# Antibody Fv variants against ribosomal protein eL38

The target was large ribosomal subunit protein eL38 from Neurospora crassa.

Target sequence: MPQEIGDIKKFIEICRRKDASAARIKKNKATQQIKFKVRCQKYLYTLVLKDSDKAEKLKASLPPSLTIADVAKRNKKQTA

Starting Fv, numbered sequentially along each chain: VH: QVQLQESGPGLVKPSQTLSLTCSFSGFSLNDNFVELGWIRQPSGKGLEWLAYIYGGRNTFYNPSLKSRLTISKDTSKNQVSLKITSVTAADTAVYFCARDDLDNDDYWGQGTLVTVSS VL: DIQMTQSTSSLSASVGDRVTITCRASQRINGFLAWYQQKPGKAVKLLIYYASRLQSGVPSRFSGSGSGTDYTLTISSLQQEDFATYFCQQEYDYSPTFGQGTKLEIK

In silico complex, binder last:
């Protein structure tokens, strides 16, 4: 179930949980909102940011063992 | 584009098993950031969530109904099914299939009425 | 389970009126509250999420507010297409629950 978190510190704590398997980051071009989502076993937790500098700092603060994907754009096919 | 459509039996007799199908298009349920679930609405009453599924086999049920519910997916048909065993008149409702995704976009089907009557 | 109560089951209003619909949770839900619109024979539509955030494509006359246990949906100037039933939903815990609905009717 989706669950929005309003606290950056709380979101980082959730990302450190053993059941946190992956995270995604997406920027909405129309609203300039940057959404961070972390997939835990039961919940899909979301943090919404408007400040790109804060978003970059948060991205750097996420656990290095957590798989992170940027949904806005990725080259799915690399040249061989 | 995302599309969801429910189908069901319309009429089910008490004590039988109610089977519902949600046919979907425009997304993959193998994405762990996409969840698909079932909600029902008895006539003149509020909405009650029943179950949801994400990824391969991550299934979750409303605890008050868990013993009677089974949610499953059929990847070859892009379908998610819900079964409710031992139905009674209390299970008469409109049944909705709904999806939630990364962008907090909710997609709901139009619903299918199921009446439990002898 | 967190119970969601919409104390008004039916509300009569005229086109152009300002309407407020309320929703109360049995415990604090920290703003994890959504509002939905349902018309007979139509798919349920999300209007407001996280208590006050407007869903894409929803007219700006819709707004949401509230905190803790008490939340409101406001329609600033009713249009003919706004006559429908409105539900709140909490997403704070694992078992998301809905209010009973408030039917908005033509006066």
């Amino acid at each position: 179930m989706p669950q929005e978190i309003g606290d950056i510190k709380k979101f980082i704590e959730i990302c450190r949980r053993k059941d946190a398997s992956a995270a995604r980051i997406k920027k909405n071009k129309a609203t300039q909102q940057i959404k961070f989502k972390v997939r835990c076993q039961k919940y899909l937790y979301t943090l919404v940011l408007k400040d790109s500098d804060k978003a970059e700092k948060l991205k750097a603060s996420l656990p290095p063992s957590l798989t992170i994907a940027d949904v806005a754009k990725r080259n799915k096919k690399q040249t061989a | 584009q995302v599309q969801l459509q429910e189908s069901g039996p319309g009429l089910v007799k008490p004590s039988q098993t109610l089977s519902l199908t949600c046919s979907f298009s425009g997304f993959s349920l193998n994405d762990n950031f996409v969840e698909l679930g079932w909600i029902r609405q008895p006539s003149g009453k509020g909405l009650e969530w029943l179950a949801y599924i994400y990824g391969g086999r991550n299934t979750f049920y409303n605890p008050s109904l868990k013993s009677r519910l089974t949610i499953s997916k059929d990847t070859s048909k892009n379908q998610v099914s819900l079964k409710i065993t031992s139905v009674t008149a209390a299970d008469t409702a409109v049944y909705f299939c709904a999806r939630d995704d990364l962008d907090n976009d909710d997609y709901w089907g139009q619903g299918t009425l199921v009446t439990v009557s002898s | 389970d967190i119970q969601m109560t919409q104390s008004t089951s039916s509300l009569s209003a005229s086109v152009g009126d300002r309407v407020t619909i309320t929703c109360r949770a049995s415990q604090r839900i920290n703003g994890f509250l959504a509002w939905y619109q349902q018309k007979p024979g139509k798919a349920v539509k999300l209007l407001i999420y996280y208590a006050s955030r407007l869903q894409s494509g929803v007219p700006s006359r819709f707004s949401g507010s509230g905190s803790g246990t008490d939340y409101t949906l406001t329609i600033s100037s009713l249009q003919q297409e706004d006559f429908a039933t409105y539900f709140c939903q909490q997403e704070y815990d694992y078992s998301p629950t809905f209010g009973q609905g408030t039917k908005l009717e033509i006066k």

Nothing was measured experimentally; all structures and binding outcomes were computational predictions.

## 1. Heavy-chain Glu35Asp

The heavy-chain Glu35Asp form was predicted to perform as poorly against the target as the starting design. This CDR-H1 mutation kept the negative charge but shortened the side chain by a methylene group. Neither Fv could be placed reliably on the target, and the starting design remained the current lead.

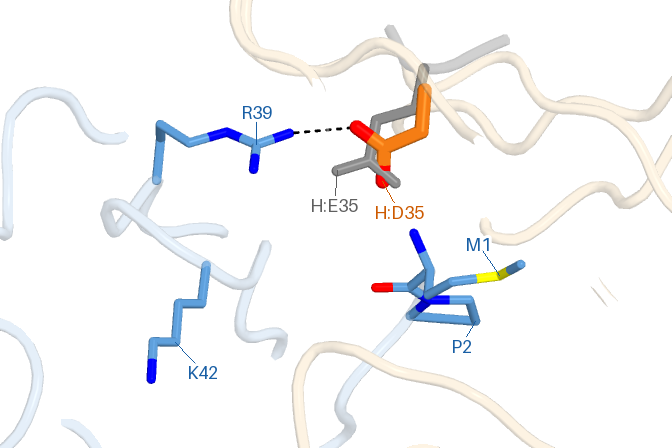
Heavy-chain Glu35Asp, with the old side chain in gray, the new one in orange, and target Met1, Pro2, Arg39 and Lys42 in blue. Each close-up shows one of several predicted models, with close polar atoms joined by dashes; the text follows the consensus of the predictions, so the two can differ.

## 2. Heavy-chain Leu102Trp

The heavy-chain Leu102Trp variant was set against the current lead, and its predicted binding was about the same. Replacing a branched aliphatic side chain with a large indole in CDR-H3 left the binding geometry uncertain, and leucine was retained.

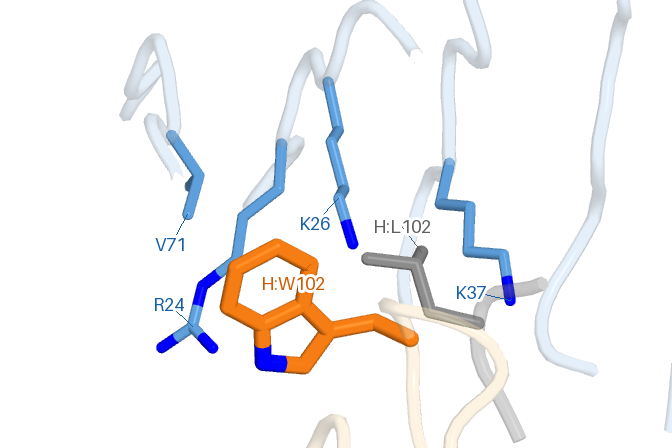
Heavy-chain Leu102Trp with target Arg24, Lys26, Lys37 and Val71.

## 3. Heavy-chain Asn32Pro and light-chain Phe32Tyr

Relative to the current lead, heavy-chain Asn32Pro with light-chain Phe32Tyr did not alter the poor predicted association. Proline restricted the CDR-H1 backbone, while tyrosine added a hydroxyl in CDR-L1. No dependable interface emerged, and the pair was not carried forward.

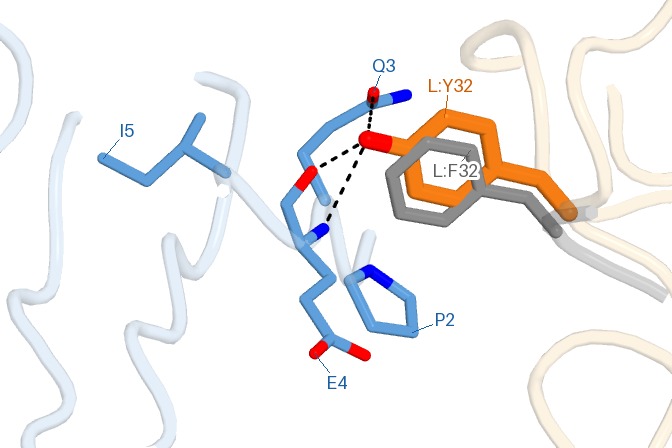
Light-chain Phe32Tyr with target Pro2, Gln3, Glu4 and Ile5, the old binder overlaid on the new pose.

## 4. Heavy-chain Tyr54Gln

Heavy-chain Tyr54Gln made the modelled interaction neither stronger nor weaker than that of the current lead. Exchanging a CDR-H2 aromatic ring for a flexible amide left the design equally poor, with no trustworthy contacts to interpret. Tyrosine stayed.

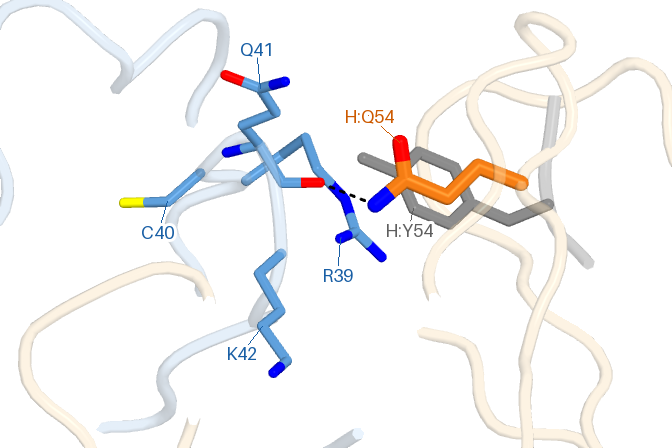
Heavy-chain Tyr54Gln with target Arg39, Cys40, Gln41 and Lys42.

## 5. Light-chain Tyr49Arg and Tyr92Gln

The form carrying light-chain Tyr49Arg and Tyr92Gln was predicted to perform as poorly as the current lead. One ring gave way to a positive charge in the framework and the other to an amide in CDR-L3. The orientation of the Fv remained unresolved, and both mutations were dropped.

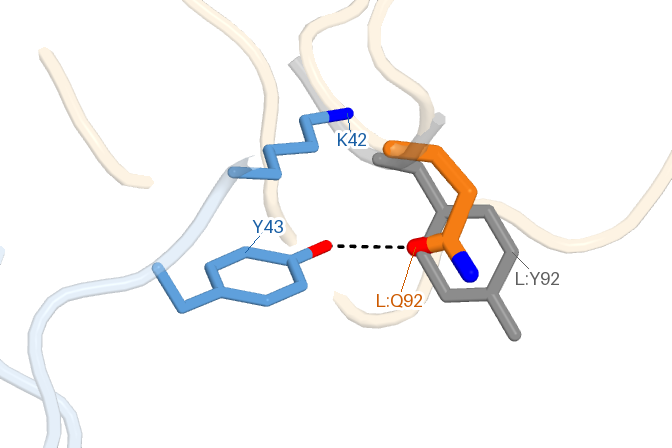
Light-chain Tyr92Gln with target Lys42 and Tyr43, the old binder overlaid on the new pose.

## 6. Heavy-chain Phe60Gly

When the heavy-chain Phe60Gly variant was compared with the current lead, its computed binding was equally poor. Removing this CDR-H2 side chain produced no well-defined complex, so the comparison said little about the value of the ring. Phenylalanine was kept.

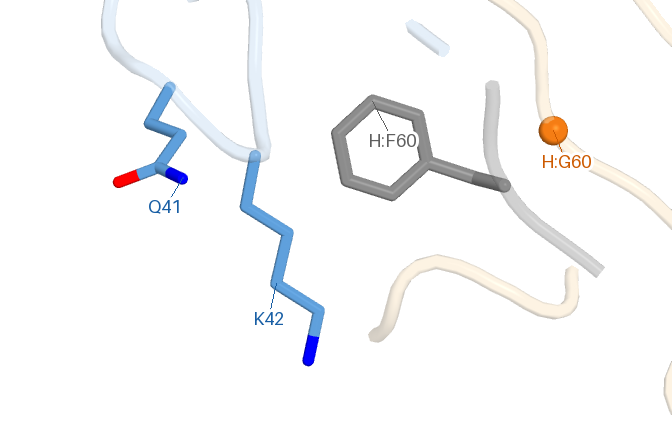
Heavy-chain Phe60Gly with target Gln41 and Lys42.

## 7. Light-chain Phe32Tyr

Relative to the current lead, light-chain Phe32Tyr alone strengthened the predicted association, and it was carried forward. The Fv now had a credible placement, in which the CDR-L1 tyrosine lay against target Gln3, Glu4 and Ile5 and hydrogen-bonded to the Glu4 backbone.

Phenylalanine lacks the hydroxyl for such a bond, which plausibly helped to position the light chain on the target's N-terminal strand. The same mutation had brought no benefit in variant 3, suggesting that heavy-chain Asn32Pro had masked its effect.

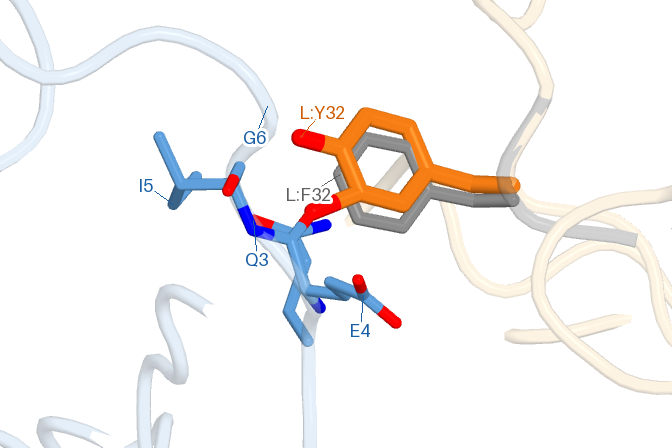
Light-chain Phe32Tyr with target Gln3, Glu4, Ile5 and Gly6.

## 8. Heavy-chain Glu35Asp and Phe60Tyr

Heavy-chain Glu35Asp with Phe60Tyr made the predicted interaction weaker than that of the current lead, and the pair was rejected. In the lead, heavy-chain Glu35 rested against target Met1, hydrogen-bonded to its backbone and formed a salt bridge with target Arg39. Heavy-chain Phe60 covered target Gln41 and Lys42.

The variant could no longer be positioned with confidence. A shorter acid may have reached its partners less easily, but this comparison could not separate the two mutations.

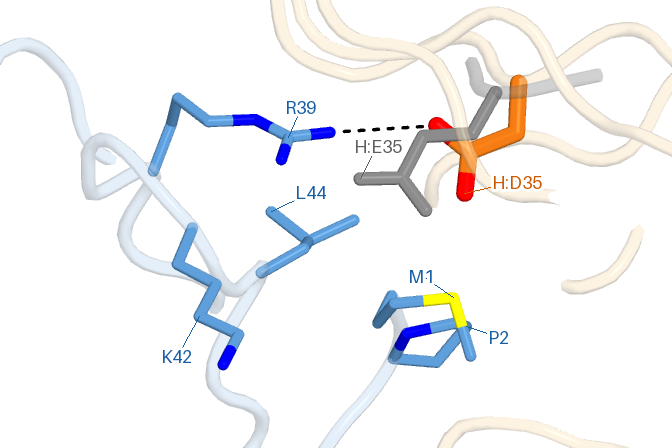
Heavy-chain Glu35Asp with target Met1, Pro2, Arg39, Lys42 and Leu44.

## 9. Heavy-chain Phe60Asp and Asp103Gln

The heavy-chain Phe60Asp and Asp103Gln form was predicted to perform worse than the current lead. The first mutation replaced the ring beside target Gln41 and Lys42 with a small acid. The second neutralized a CDR-H3 residue that had contacted target Lys26 and formed a salt bridge with it. Either change could have cost the variant its reliable placement, and neither was kept.

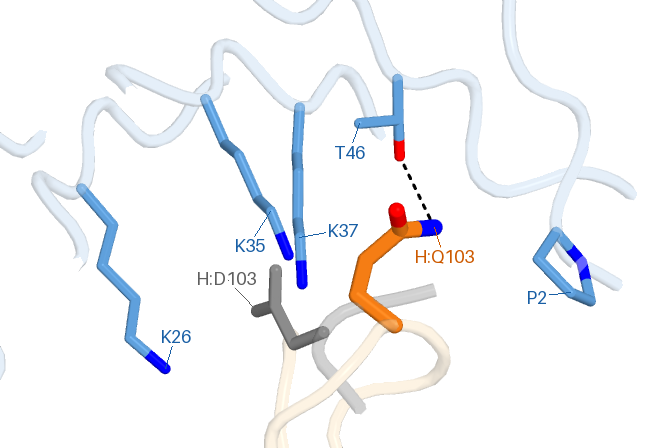
Heavy-chain Asp103Gln with target Pro2, Lys26, Lys35, Lys37 and Thr46.

## 10. Heavy-chain Phe60Tyr and light-chain Glu91His

Set against the current lead, the variant combining heavy-chain Phe60Tyr and light-chain Glu91His showed superior predicted binding, and both mutations were adopted. Heavy-chain Tyr60 preserved the ring's contact with target Gln41 and Lys42 and added a hydrogen bond to the Gln41 backbone.

In CDR-L3, light-chain Glu91 had bonded through its backbone to target Gln3, whereas histidine only grazed target Pro2, Gln3 and Glu4. Light-chain Arg53 also moved from target Val48 to Glu4. The added hydroxyl and the removal of a negative charge near target Glu4 were both plausible contributors, but neither was isolated.

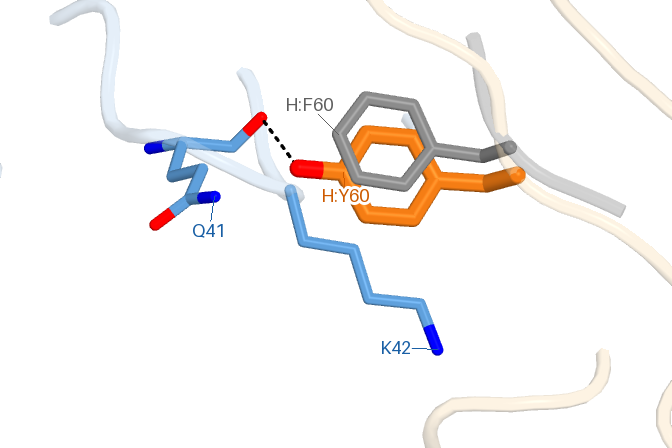
Heavy-chain Phe60Tyr with target Gln41 and Lys42.

## 11. Light-chain Tyr94Glu

Relative to the current lead, light-chain Tyr94Glu did not appreciably alter the predicted association and was not retained. The CDR-L3 tyrosine had leaned on target Lys42 and Tyr43, with its backbone hydrogen-bonded to Tyr43. Glutamate lost the Tyr43 contacts but stayed against Lys42 and formed a salt bridge with it.

Heavy-chain Tyr54, Asn58 and Leu102 gained hydrogen bonds to target Arg39, Gln41 and Lys37, respectively, while heavy-chain Asp100 lost its packing with target Pro2. The gains and losses apparently balanced.

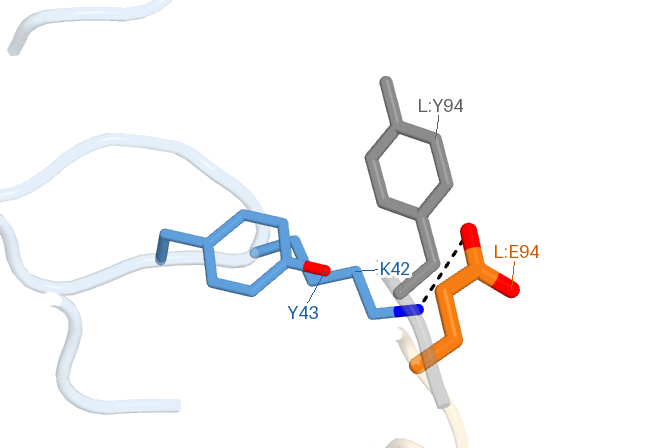
Light-chain Tyr94Glu with target Lys42 and Tyr43.

## 12. Heavy-chain Asp100Gln and light-chain Tyr94Gly

Heavy-chain Asp100Gln with light-chain Tyr94Gly made the predicted interaction far stronger, and this variant replaced the current lead. In CDR-H3, aspartate had sat against target Pro2, which glutamine only brushed. Light-chain Gly94 gave up the ring's contacts with target Lys42 and Tyr43 but kept the backbone hydrogen bond to Tyr43. Heavy-chain Asp103 gained contact with target Lys35 and a salt bridge with Lys37.

Contacts at the mutated positions did not explain so large a gain. Less bulk in CDR-L3 or less charge at the base of CDR-H3 may have let the loops settle better, but the credit belonged to the pair.

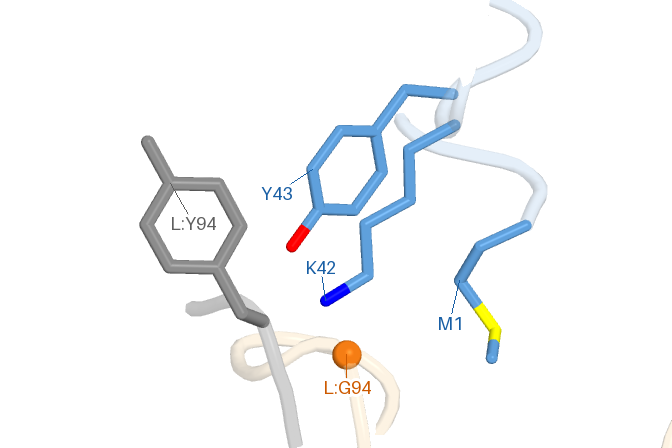
Light-chain Tyr94Gly with target Met1, Lys42 and Tyr43.

## 13. Heavy-chain Asn104Asp

Against the target, the heavy-chain Asn104Asp form was predicted to perform better than the current lead, and it was carried forward. The CDR-H3 asparagine had made only marginal contact with target Asn28. Aspartate formed salt bridges with target Lys35 and Lys37, although heavy-chain Asp103 lost its close packing with Lys35. Because the mutation added a charge with little change in size, complementarity to these neighbouring strand lysines was the likely explanation.

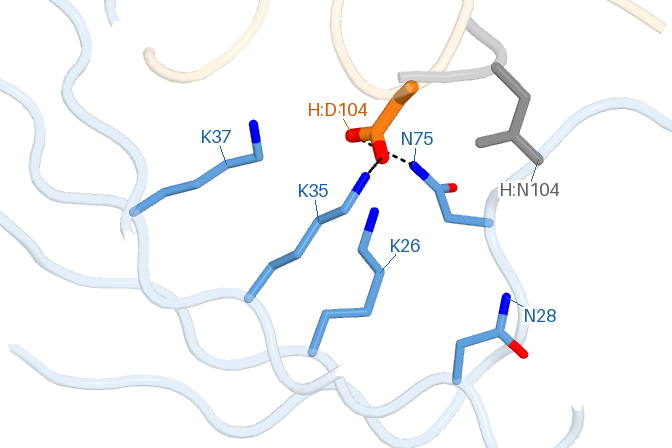
Heavy-chain Asn104Asp with target Lys26, Asn28, Lys35, Lys37 and Asn75.

## 14. Heavy-chain Tyr52Ile and light-chain Asp93Leu

The variant with heavy-chain Tyr52Ile and light-chain Asp93Leu was compared with the current lead, and its computed binding was much the same. In CDR-H2, isoleucine still touched target Met1 but lacked the tyrosine's hydrogen bonds to the Met1 and Lys42 backbones. The CDR-L3 position remained peripheral, skimming target Gln3 and Glu4 instead of Tyr43.

The Fv shifted on the target. Heavy-chain Asn58 and Asp101 gained hydrogen bonds to target Gln41 and Lys37, respectively, and heavy-chain Tyr60 reached target Met1. Meanwhile, heavy-chain Asp103 lost its salt bridges to target Lys35 and Lys37, and Asp104 lost its bridge to Lys35. The new contacts may have offset these losses, and the lead was left unchanged.

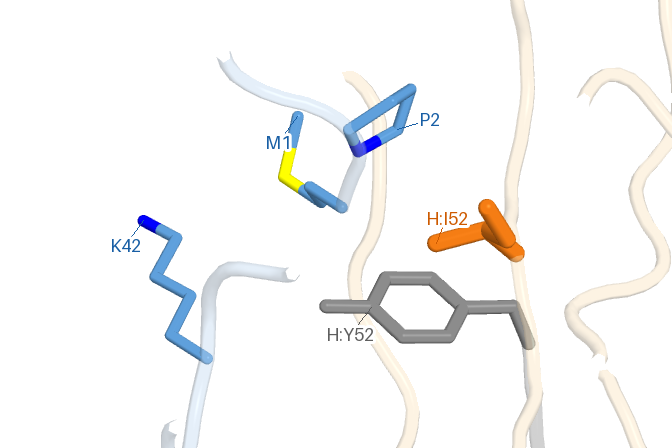
Heavy-chain Tyr52Ile with target Met1, Pro2 and Lys42.

## 15. Heavy-chain Glu35Asp

Relative to the current lead, heavy-chain Glu35Asp weakened the predicted association and was discarded. Aspartate preserved the hydrogen bond to the target Met1 backbone and the salt bridge with target Arg39, but no longer nestled against Met1. Light-chain Tyr32 lost its packing with target Gln3, while heavy-chain Gly26 and Phe27 picked up contacts with target Thr79.

The extra methylene of glutamate probably allowed a close fit alongside the polar bonds. In variant 1, there had presumably been no settled interface for the shorter acid to disturb.

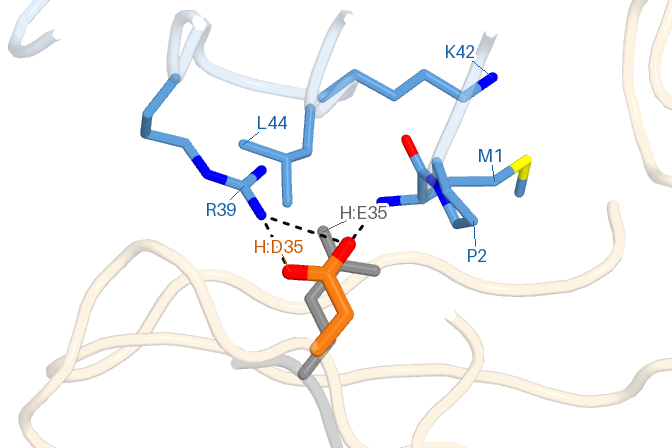
Heavy-chain Glu35Asp with target Met1, Pro2, Arg39, Lys42 and Leu44.

## 16. Heavy-chain Tyr54Gln and Gln100Ile

Heavy-chain Tyr54Gln with Gln100Ile made the modelled interaction weaker than that of the current lead, and neither was kept. Heavy-chain Tyr54 had lain against target Arg39 and Gln41 and hydrogen-bonded to the Cys40 and Gln41 backbones. Glutamine bonded to the target backbone at Gln41 and Lys42 but did not reproduce the ring's packing. Heavy-chain Ile100, like its predecessor, scarcely reached target Pro2.

Heavy-chain Tyr52 also lost its bonds to target Met1 and Lys42, although other residues gained contacts with target Lys35, Gln41 and Tyr43. Loss of the ring was a plausible cause, but an effect of isoleucine could not be excluded.

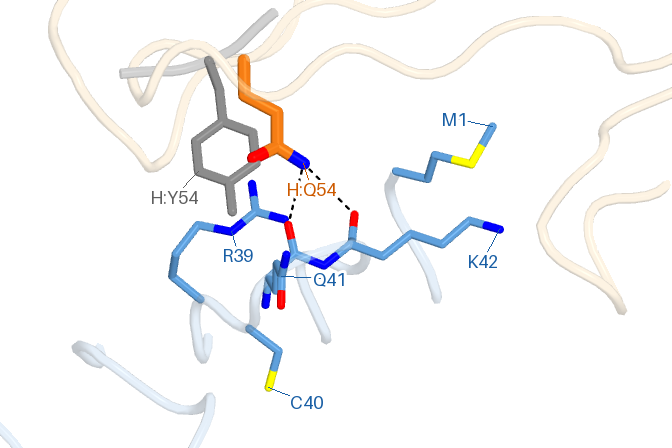
Heavy-chain Tyr54Gln with target Met1, Arg39, Cys40, Gln41 and Lys42.

## 17. Heavy-chain Tyr54Glu

The heavy-chain Tyr54Glu form was predicted to perform far worse than the current lead and was rejected. Glutamate stayed against target Arg39 and formed a salt bridge with it, but lost the tyrosine's packing with Gln41 and its bonds to the Cys40 and Gln41 backbones. Heavy-chain Tyr60 lost its bond to target Gln41 as well.

New heavy-chain contacts with target Arg74, Asn75 and Thr79 did not compensate. Engaging the target loop with a ring and hydroxyl appeared to matter more here than pairing with the adjacent positive charge.

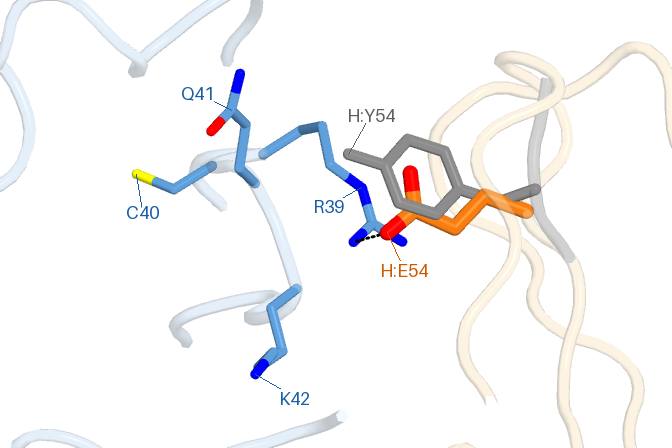
Heavy-chain Tyr54Glu with target Arg39, Cys40, Gln41 and Lys42.

## Final design and target preferences

The best design was variant 13, carrying heavy-chain Phe60Tyr, Asp100Gln and Asn104Asp with light-chain Phe32Tyr, Glu91His and Tyr94Gly. Its predicted binding was far better than that of the starting design, and its interface was modelled with moderate confidence.

Final Fv: VH: QVQLQESGPGLVKPSQTLSLTCSFSGFSLNDNFVELGWIRQPSGKGLEWLAYIYGGRNTYYNPSLKSRLTISKDTSKNQVSLKITSVTAADTAVYFCARQDLDDDDYWGQGTLVTVSS VL: DIQMTQSTSSLSASVGDRVTITCRASQRINGYLAWYQQKPGKAVKLLIYYASRLQSGVPSRFSGSGSGTDYTLTISSLQQEDFATYFCQQHYDGSPTFGQGTKLEIK

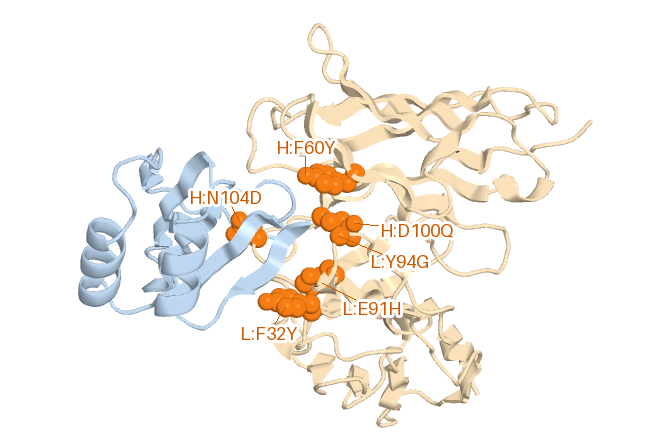
The whole final complex, with the target in pale blue, the binder in pale orange and side chains that differ from the start as orange spheres.

At the target's N-terminus, the predictions favored side chains that combined packing with hydrogen bonds to the target backbone: light-chain Tyr32 at Gln3 and Glu4, and heavy-chain Glu35 at Met1, where it also bridged to target Arg39. The same chemistry suited the target's Cys40 to Lys42 loop, held by heavy-chain Tyr54 and Tyr60. Target Lys35 and Lys37 were best matched by acids at heavy-chain positions 103 and 104.

Heavy-chain Phe33 covered the strand surface around target Ala22, Arg24 and Leu44, while heavy-chain Asp31 and light-chain Arg53 paired with target Arg24 and Glu4, respectively; none of these was varied. Heavy-chain Tyr60 and Gln100 and light-chain His91 and Gly94 were favored only within paired mutations.

The predictions argued against shortening heavy-chain Glu35, omitting the hydroxyl of light-chain Tyr32 and, less directly, placing proline at heavy-chain position 32. Most strongly, they disfavored trading heavy-chain Tyr54 for glutamate, even though the exchange gained a salt bridge.